Target, a YlbF family regulator from a Syntrophomonadaceae bacterium: MERDAIISLAFALGGHIAESEELKKFKAKRDAAMNDPAAFELISKFEEVRNKAVEQMQAGEELSEEQQNELHAIEDAMYASPVVMDMVNAQEKFNNMMSAIYYAIDQAVNGGSGCEGGCGSCGSGCC

Starting design, a minibinder of 63 residues: SAELLYRYLRNNRKSRLFLIFLISSSPGNIEAARLGLRAEEAFEAGDEERFVELFEAYREAAR

The site is mostly helical. Target residues Phe46, Val54, Met57 and Met78 offer nonpolar surface, among charged and polar groups such as Arg50, Asp76, Glu92 and Asn95. All structures and effects on binding described here come from a predictive model, not from laboratory tests. Edited residues always belong to the binder, and the residues they touch belong to the target.

Design 1 makes the edits Leu4Phe, Tyr8Pro and Arg59Leu. In helix 1, Leu4 lies against Met57 and the Gly60 to Glu62 loop, while Tyr8 touches Met57, Leu63 and Gln68. Arg59, in helix 4, hydrogen-bonds to Gln58. Predicted binding is far weaker, and no reliable complex forms. Proline may disrupt helix 1, though the other edits could share the blame.

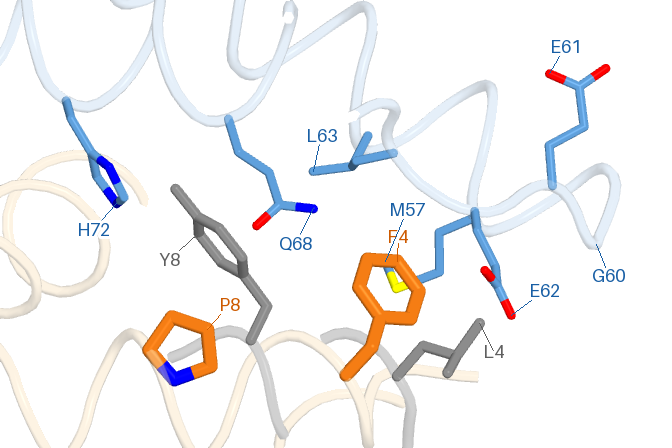
Leu4Phe and Tyr8Pro near target Met57, Glu62 and Leu63, with old side chains gray, new ones orange and target residues blue. Each close-up shows one of several predicted models, with close polar atoms joined by dashes; some don't hold up in repeat predictions, and the text doesn't count them.

Design 2 tries Leu4Ile, Phe55Arg and Arg59Gln on the starting design, where Phe55 of helix 4 rests on Val54 and Gln58. Predicted binding weakens. Ile4 keeps the leucine's partners and both other new residues hydrogen-bond to Gln58, but position 55 leaves Val54. Losing that nonpolar cover is a plausible cost.

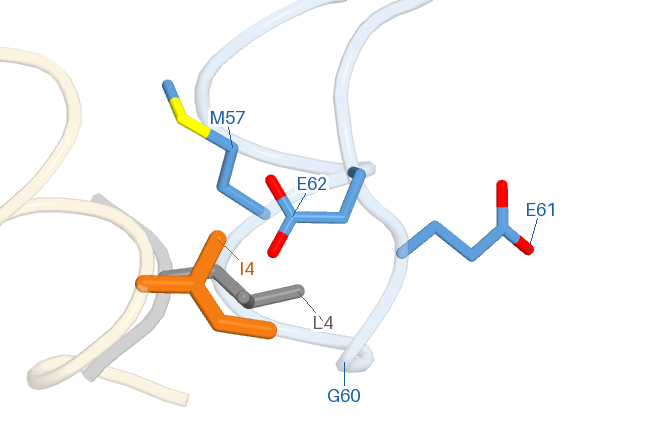
Leu4Ile beside target Met57, Gly60, Glu61 and Glu62.

Design 3 changes only Ser25Asp, at a helix 2 position with no consistent target contact. Predicted binding is stronger, and this becomes the current lead. Asp25 forms a salt bridge with target Arg50, which apparently outweighs the like charge of nearby Glu47.

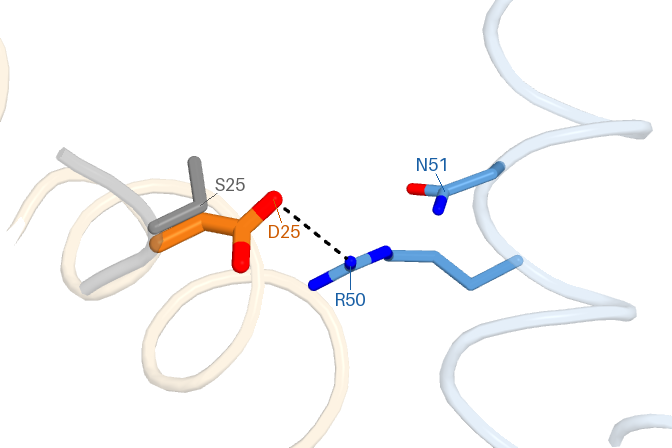
Ser25Asp with target Arg50 and Asn51.

Design 4 adds Ser1Tyr, Lys14Asn and Leu22Tyr. The backbone of Ser1 bonds to Gln58. Lys14, in a loop, pairs with Asp76 and touches Glu75 and Tyr79, and Leu22 of helix 2 contacts Arg50 and Val54. The result is much weaker predicted binding, without a dependable pose. Asparagine cannot keep the salt bridge, but no single edit can be blamed.

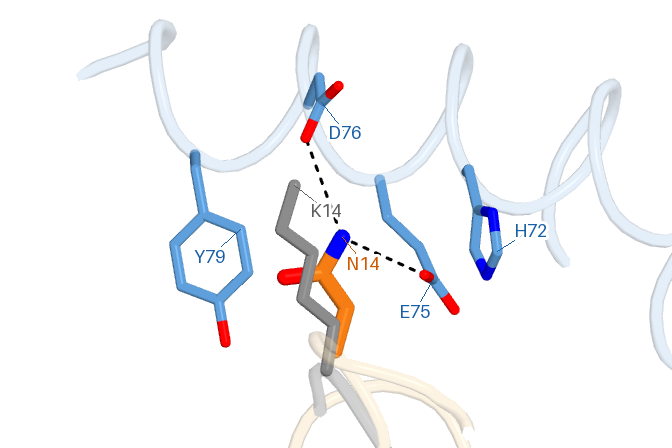
Lys14Asn near target Glu75, Asp76 and Tyr79.

Design 5 combines Lys14His, Phe21Ser and Ala33Tyr. Phe21 of helix 2 nestles among Ile43, Phe46, Met78, Met87 and Val88, whereas Ala33 of helix 3 has no regular partner. Predicted binding strengthens, and all three edits enter the current lead. His14 hydrogen-bonds to Asp76, while binder Arg13 takes over the salt bridge. Ser21 retains only Phe46 and a backbone bond to Arg50. Tyr33 hydrogen-bonds to Asn95 and lies against Met98 and Tyr102. That new surface may offset the lost phenylalanine, although the contributions cannot be separated.

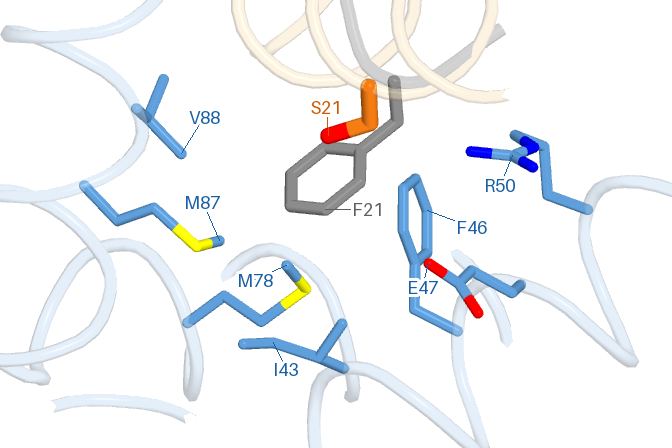
Phe21Ser among target Ile43, Phe46, Met78, Met87 and Val88.

Design 6 has one edit, Leu37Tyr, where helix 3 meets Asn95, Met98 and Tyr102. Predicted binding becomes far weaker. Tyr37 touches Asn95 and Ser99 but loses Met98 and Tyr102, and binder Glu41 no longer bonds to Ser99. The larger ring probably fits poorly in the space that leucine fills.

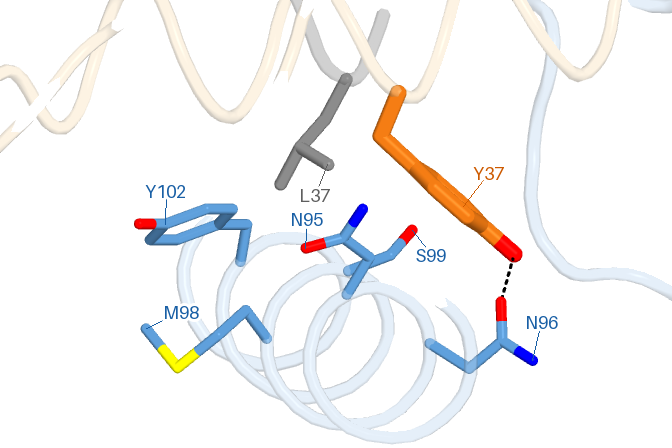
Leu37Tyr beside target Asn95, Met98, Ser99 and Tyr102.

Design 7 introduces Tyr8Asp, Arg16Glu and Leu22Lys. In the current lead, Tyr8 covers Met57 and Leu63, Leu22 touches Arg50, and Arg16 of helix 2 bonds to Asn89 and pairs with Glu92. Predicted binding is much weaker, and the model cannot place the binder with confidence. Each edit could clash electrically or chemically: Asp8 faces nonpolar surface, Glu16 an acid and Lys22 a base.

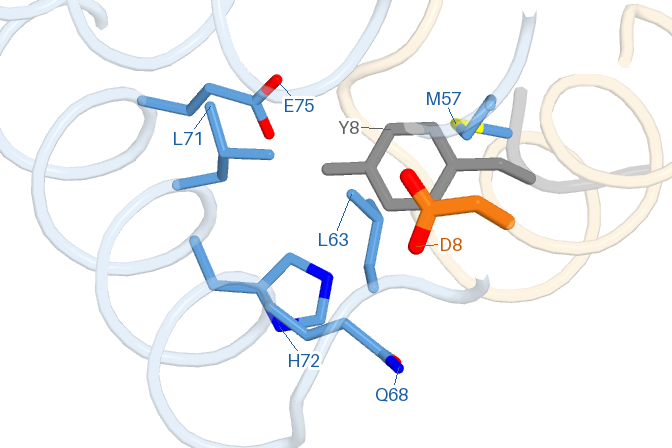
Tyr8Asp near target Met57, Leu63 and Gln68.

Design 8 tests Ile20Leu, at a helix 2 contact with Val88, Gln91 and Glu92. Predicted binding is essentially unchanged, so isoleucine stays. Leucine reaches the same partners, suggesting that either branching pattern serves.

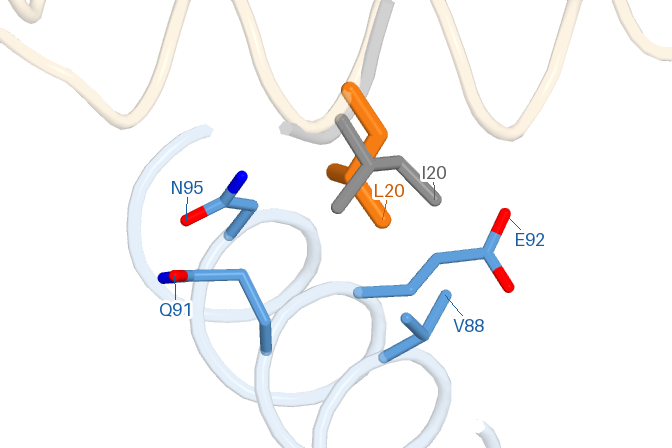
Ile20Leu against target Val88, Gln91 and Glu92.

Design 9 takes Ile20His with Ile30Val and Leu37Met. Ile30, in helix 3, only grazes Tyr102, while Ile20 and Leu37 sit as described above. The prediction is for weaker binding. Val30 gains contact with Tyr102, but His20 loses Val88 and Gln91, and Met37 loses Met98. Poorer packing at either of those positions could explain the decline.

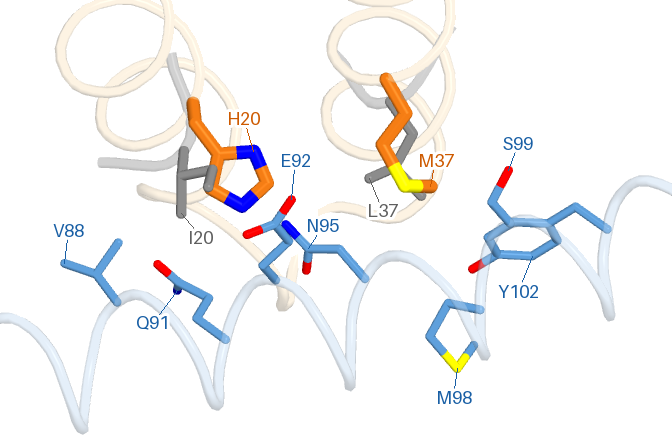
Ile20His and Leu37Met near target Val88, Glu92, Asn95 and Met98.

Design 10 makes Arg16Met, Glu41Gln and Glu56Leu. These replace the partner of Asn89 and Glu92, the helix 3 hydrogen bond to Ser99, and a helix 4 residue that brushes Gln58. Predicted binding stays about level, and the edits are set aside. Gln41 keeps its bond and Leu56 remains marginal, while Met16 has no lasting contact. The Arg16 salt bridge therefore seems dispensable, perhaps because water competes for such charged groups.

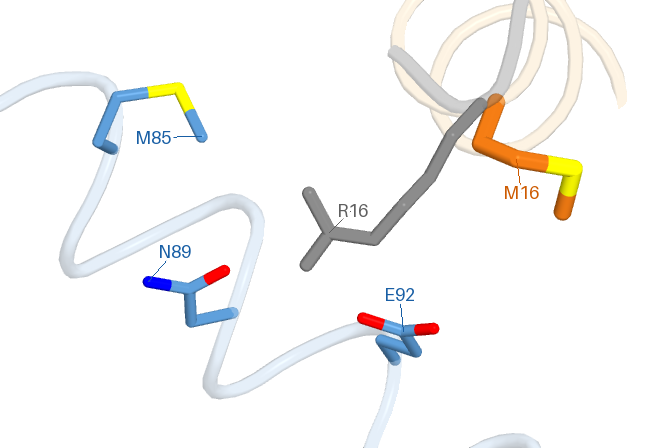
Arg16Met near target Met85, Asn89 and Glu92.

Design 11 carries Leu5Ala, Phe18Leu and Leu22Asp. Leu5 of helix 1 touches Met57, Phe18 of helix 2 lies against Phe46, Arg50 and Val54, and Leu22 adjoins Arg50. Predicted binding is far weaker, with no credible pose. All three edits reduce nonpolar surface, which is a likely collective cause.

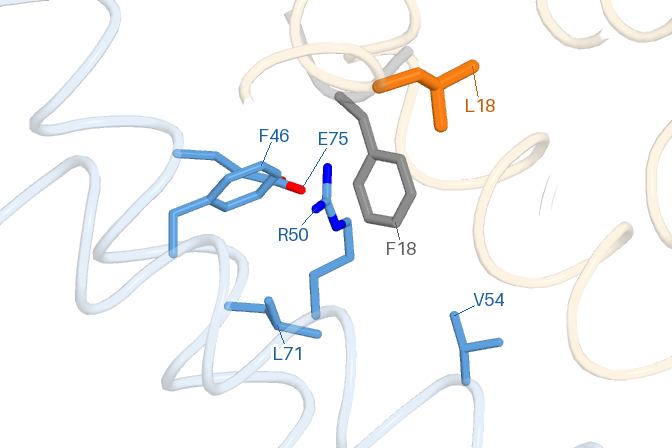
Phe18Leu beside target Phe46, Arg50 and Val54.

Design 12 edits two of the same positions with Phe18Trp and Leu22Tyr, and adds Glu41Gly at the contact with Ser99. Predicted binding hardly moves, and the current lead stands. Trp18 keeps the old partners, reaches Met57 and Leu71, and hydrogen-bonds to Glu75. Tyr22 covers Arg50 and Val54, while Gly41 loses the Ser99 bond. This region appears to accept large rings, so Leu22Tyr alone probably does not explain design 4.

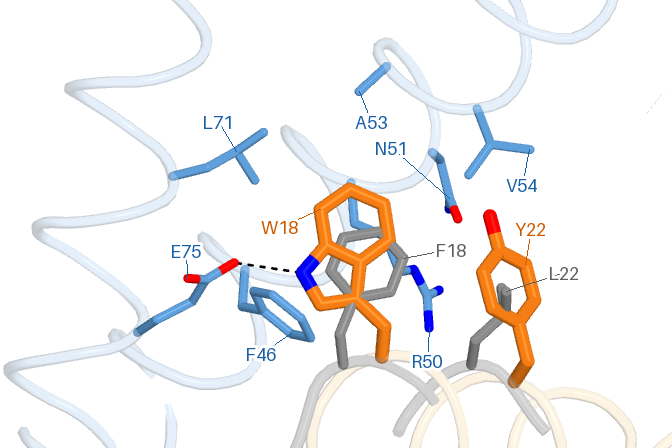
Phe18Trp and Leu22Tyr with target Phe46, Arg50, Val54, Leu71 and Glu75.

Design 13 brings together Pro27Met, Glu40Tyr and Glu41Asp. Pro27, in a loop, has no stable target contact. In helix 3, Glu40 sits near the like charge of Glu92, and Glu41 bonds to Ser99. Stronger predicted binding makes this the current lead. Met27 reaches Phe26 and Phe94, Tyr40 hydrogen-bonds to Glu92, and Asp41 only skims Ser99. Added nonpolar packing and relief of repulsion may both help, but neither is tested alone.

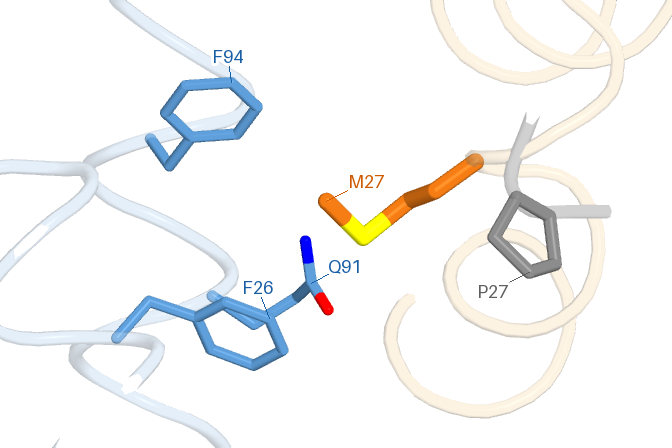
Pro27Met near target Phe26, Gln91 and Phe94.

Design 14 applies Phe18Asn, Leu22Val and Leu37Lys, altering the contacts around Phe46, Arg50 and Val54 as well as those at Asn95, Met98 and Tyr102. Predicted binding turns much weaker, and no convincing complex emerges. Polar groups at positions 18 and 37 probably spoil the nonpolar packing of both helices at once.

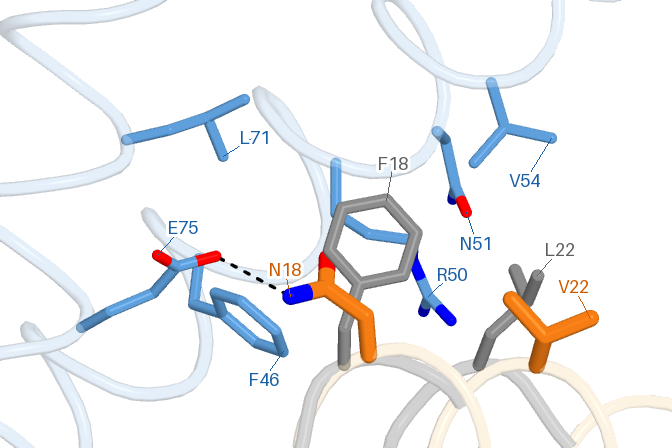
Phe18Asn and Leu22Val near target Phe46, Arg50 and Val54.

Design 15 makes the single edit Asp41His, replacing a faint contact with Ser99. Predicted binding is about the same, so aspartate remains. His41 restores the hydrogen bond to Ser99, which agrees with designs 12 and 13 in suggesting that this bond matters little.

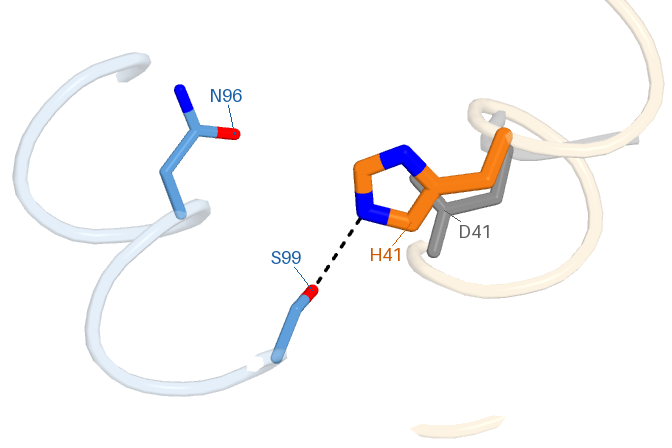
Asp41His beside target Asn96 and Ser99.

Design 16 combines Tyr8Met, Asn12Tyr and Arg50Leu. Tyr8 spans Met57 and Leu63, loop residue Asn12 hydrogen-bonds to Glu75, and the binder's own Arg50, in helix 4, has no persistent target contact. Binding is predicted to be weaker. Tyr12 keeps the Glu75 bond and adds His72, and Leu50 stays out of contact, but Met8 loses Leu63. That loss may contribute, since every design lacking Tyr8 fares worse, though always alongside other edits.

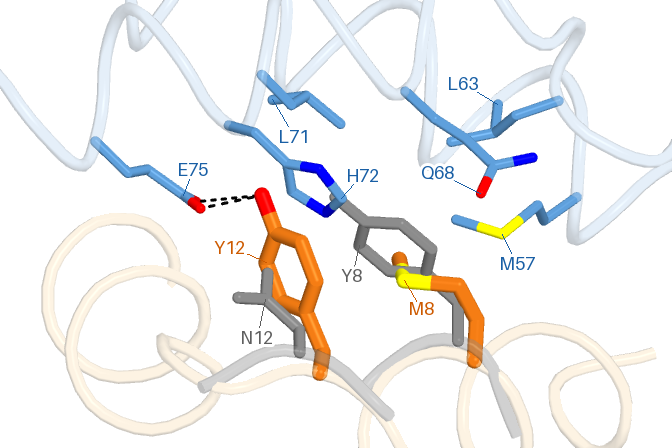
Tyr8Met and Asn12Tyr near target Met57, Leu63, His72 and Glu75.

Design 17 tries Leu17Arg, where helix 2 touches Phe46 and Met78. Predicted binding shows little change, and the edit is not kept. Arg17 lies instead along Tyr79, Met85 and Val88, while binder Arg16 loses its bond to Asn89. The long side chain seems to trade one set of contacts for a comparable one.

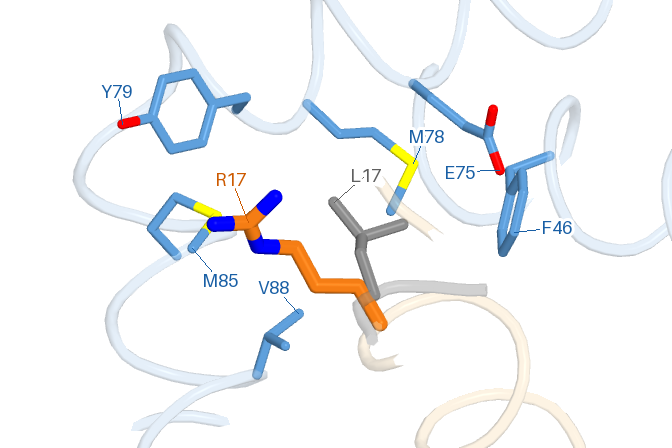
Leu17Arg among target Phe46, Met78, Tyr79, Met85 and Val88.

The best overall is design 13, with a confidently modelled interface and far stronger predicted binding than the start. It carries Lys14His, Phe21Ser, Ser25Asp, Pro27Met, Ala33Tyr, Glu40Tyr and Glu41Asp.

Its sequence: SAELLYRYLRNNRHSRLFLISLISDSMGNIEAYRLGLRAYDAFEAGDEERFVELFEAYREAAR

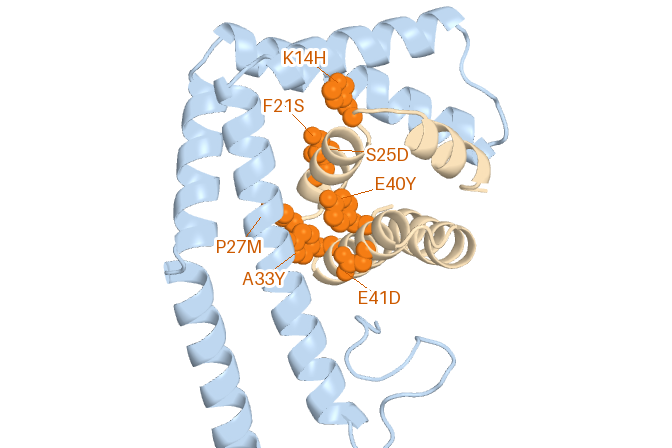
The whole final complex, with the target pale blue, the binder pale orange and side chains that differ from the start as orange spheres.

Against this target, the predictions favor nonpolar packing spread across the binder's helices. That means Leu4, Leu5 and Tyr8 around target Met57, an aromatic ring at 18 against Phe46 and Val54, leucine or tyrosine at 22, isoleucine or leucine at 20, and Phe55 over Val54. Leu37 should stay against Met98 and Tyr102. The clearest single gain is an acid at 25 facing target Arg50. Tyr33 beside Asn95, Met27 against Phe26 and Phe94, and Tyr40 beside Glu92 are also favored, though only as members of combined edits.

Binder positions 17 and 41 tolerate varied side chains, and 16 and 21 can give up their original ones. The predictions argue against tyrosine at 37 and, less directly, against proline in helix 1, small or polar replacements at 8 and 18, and charged residues at 22.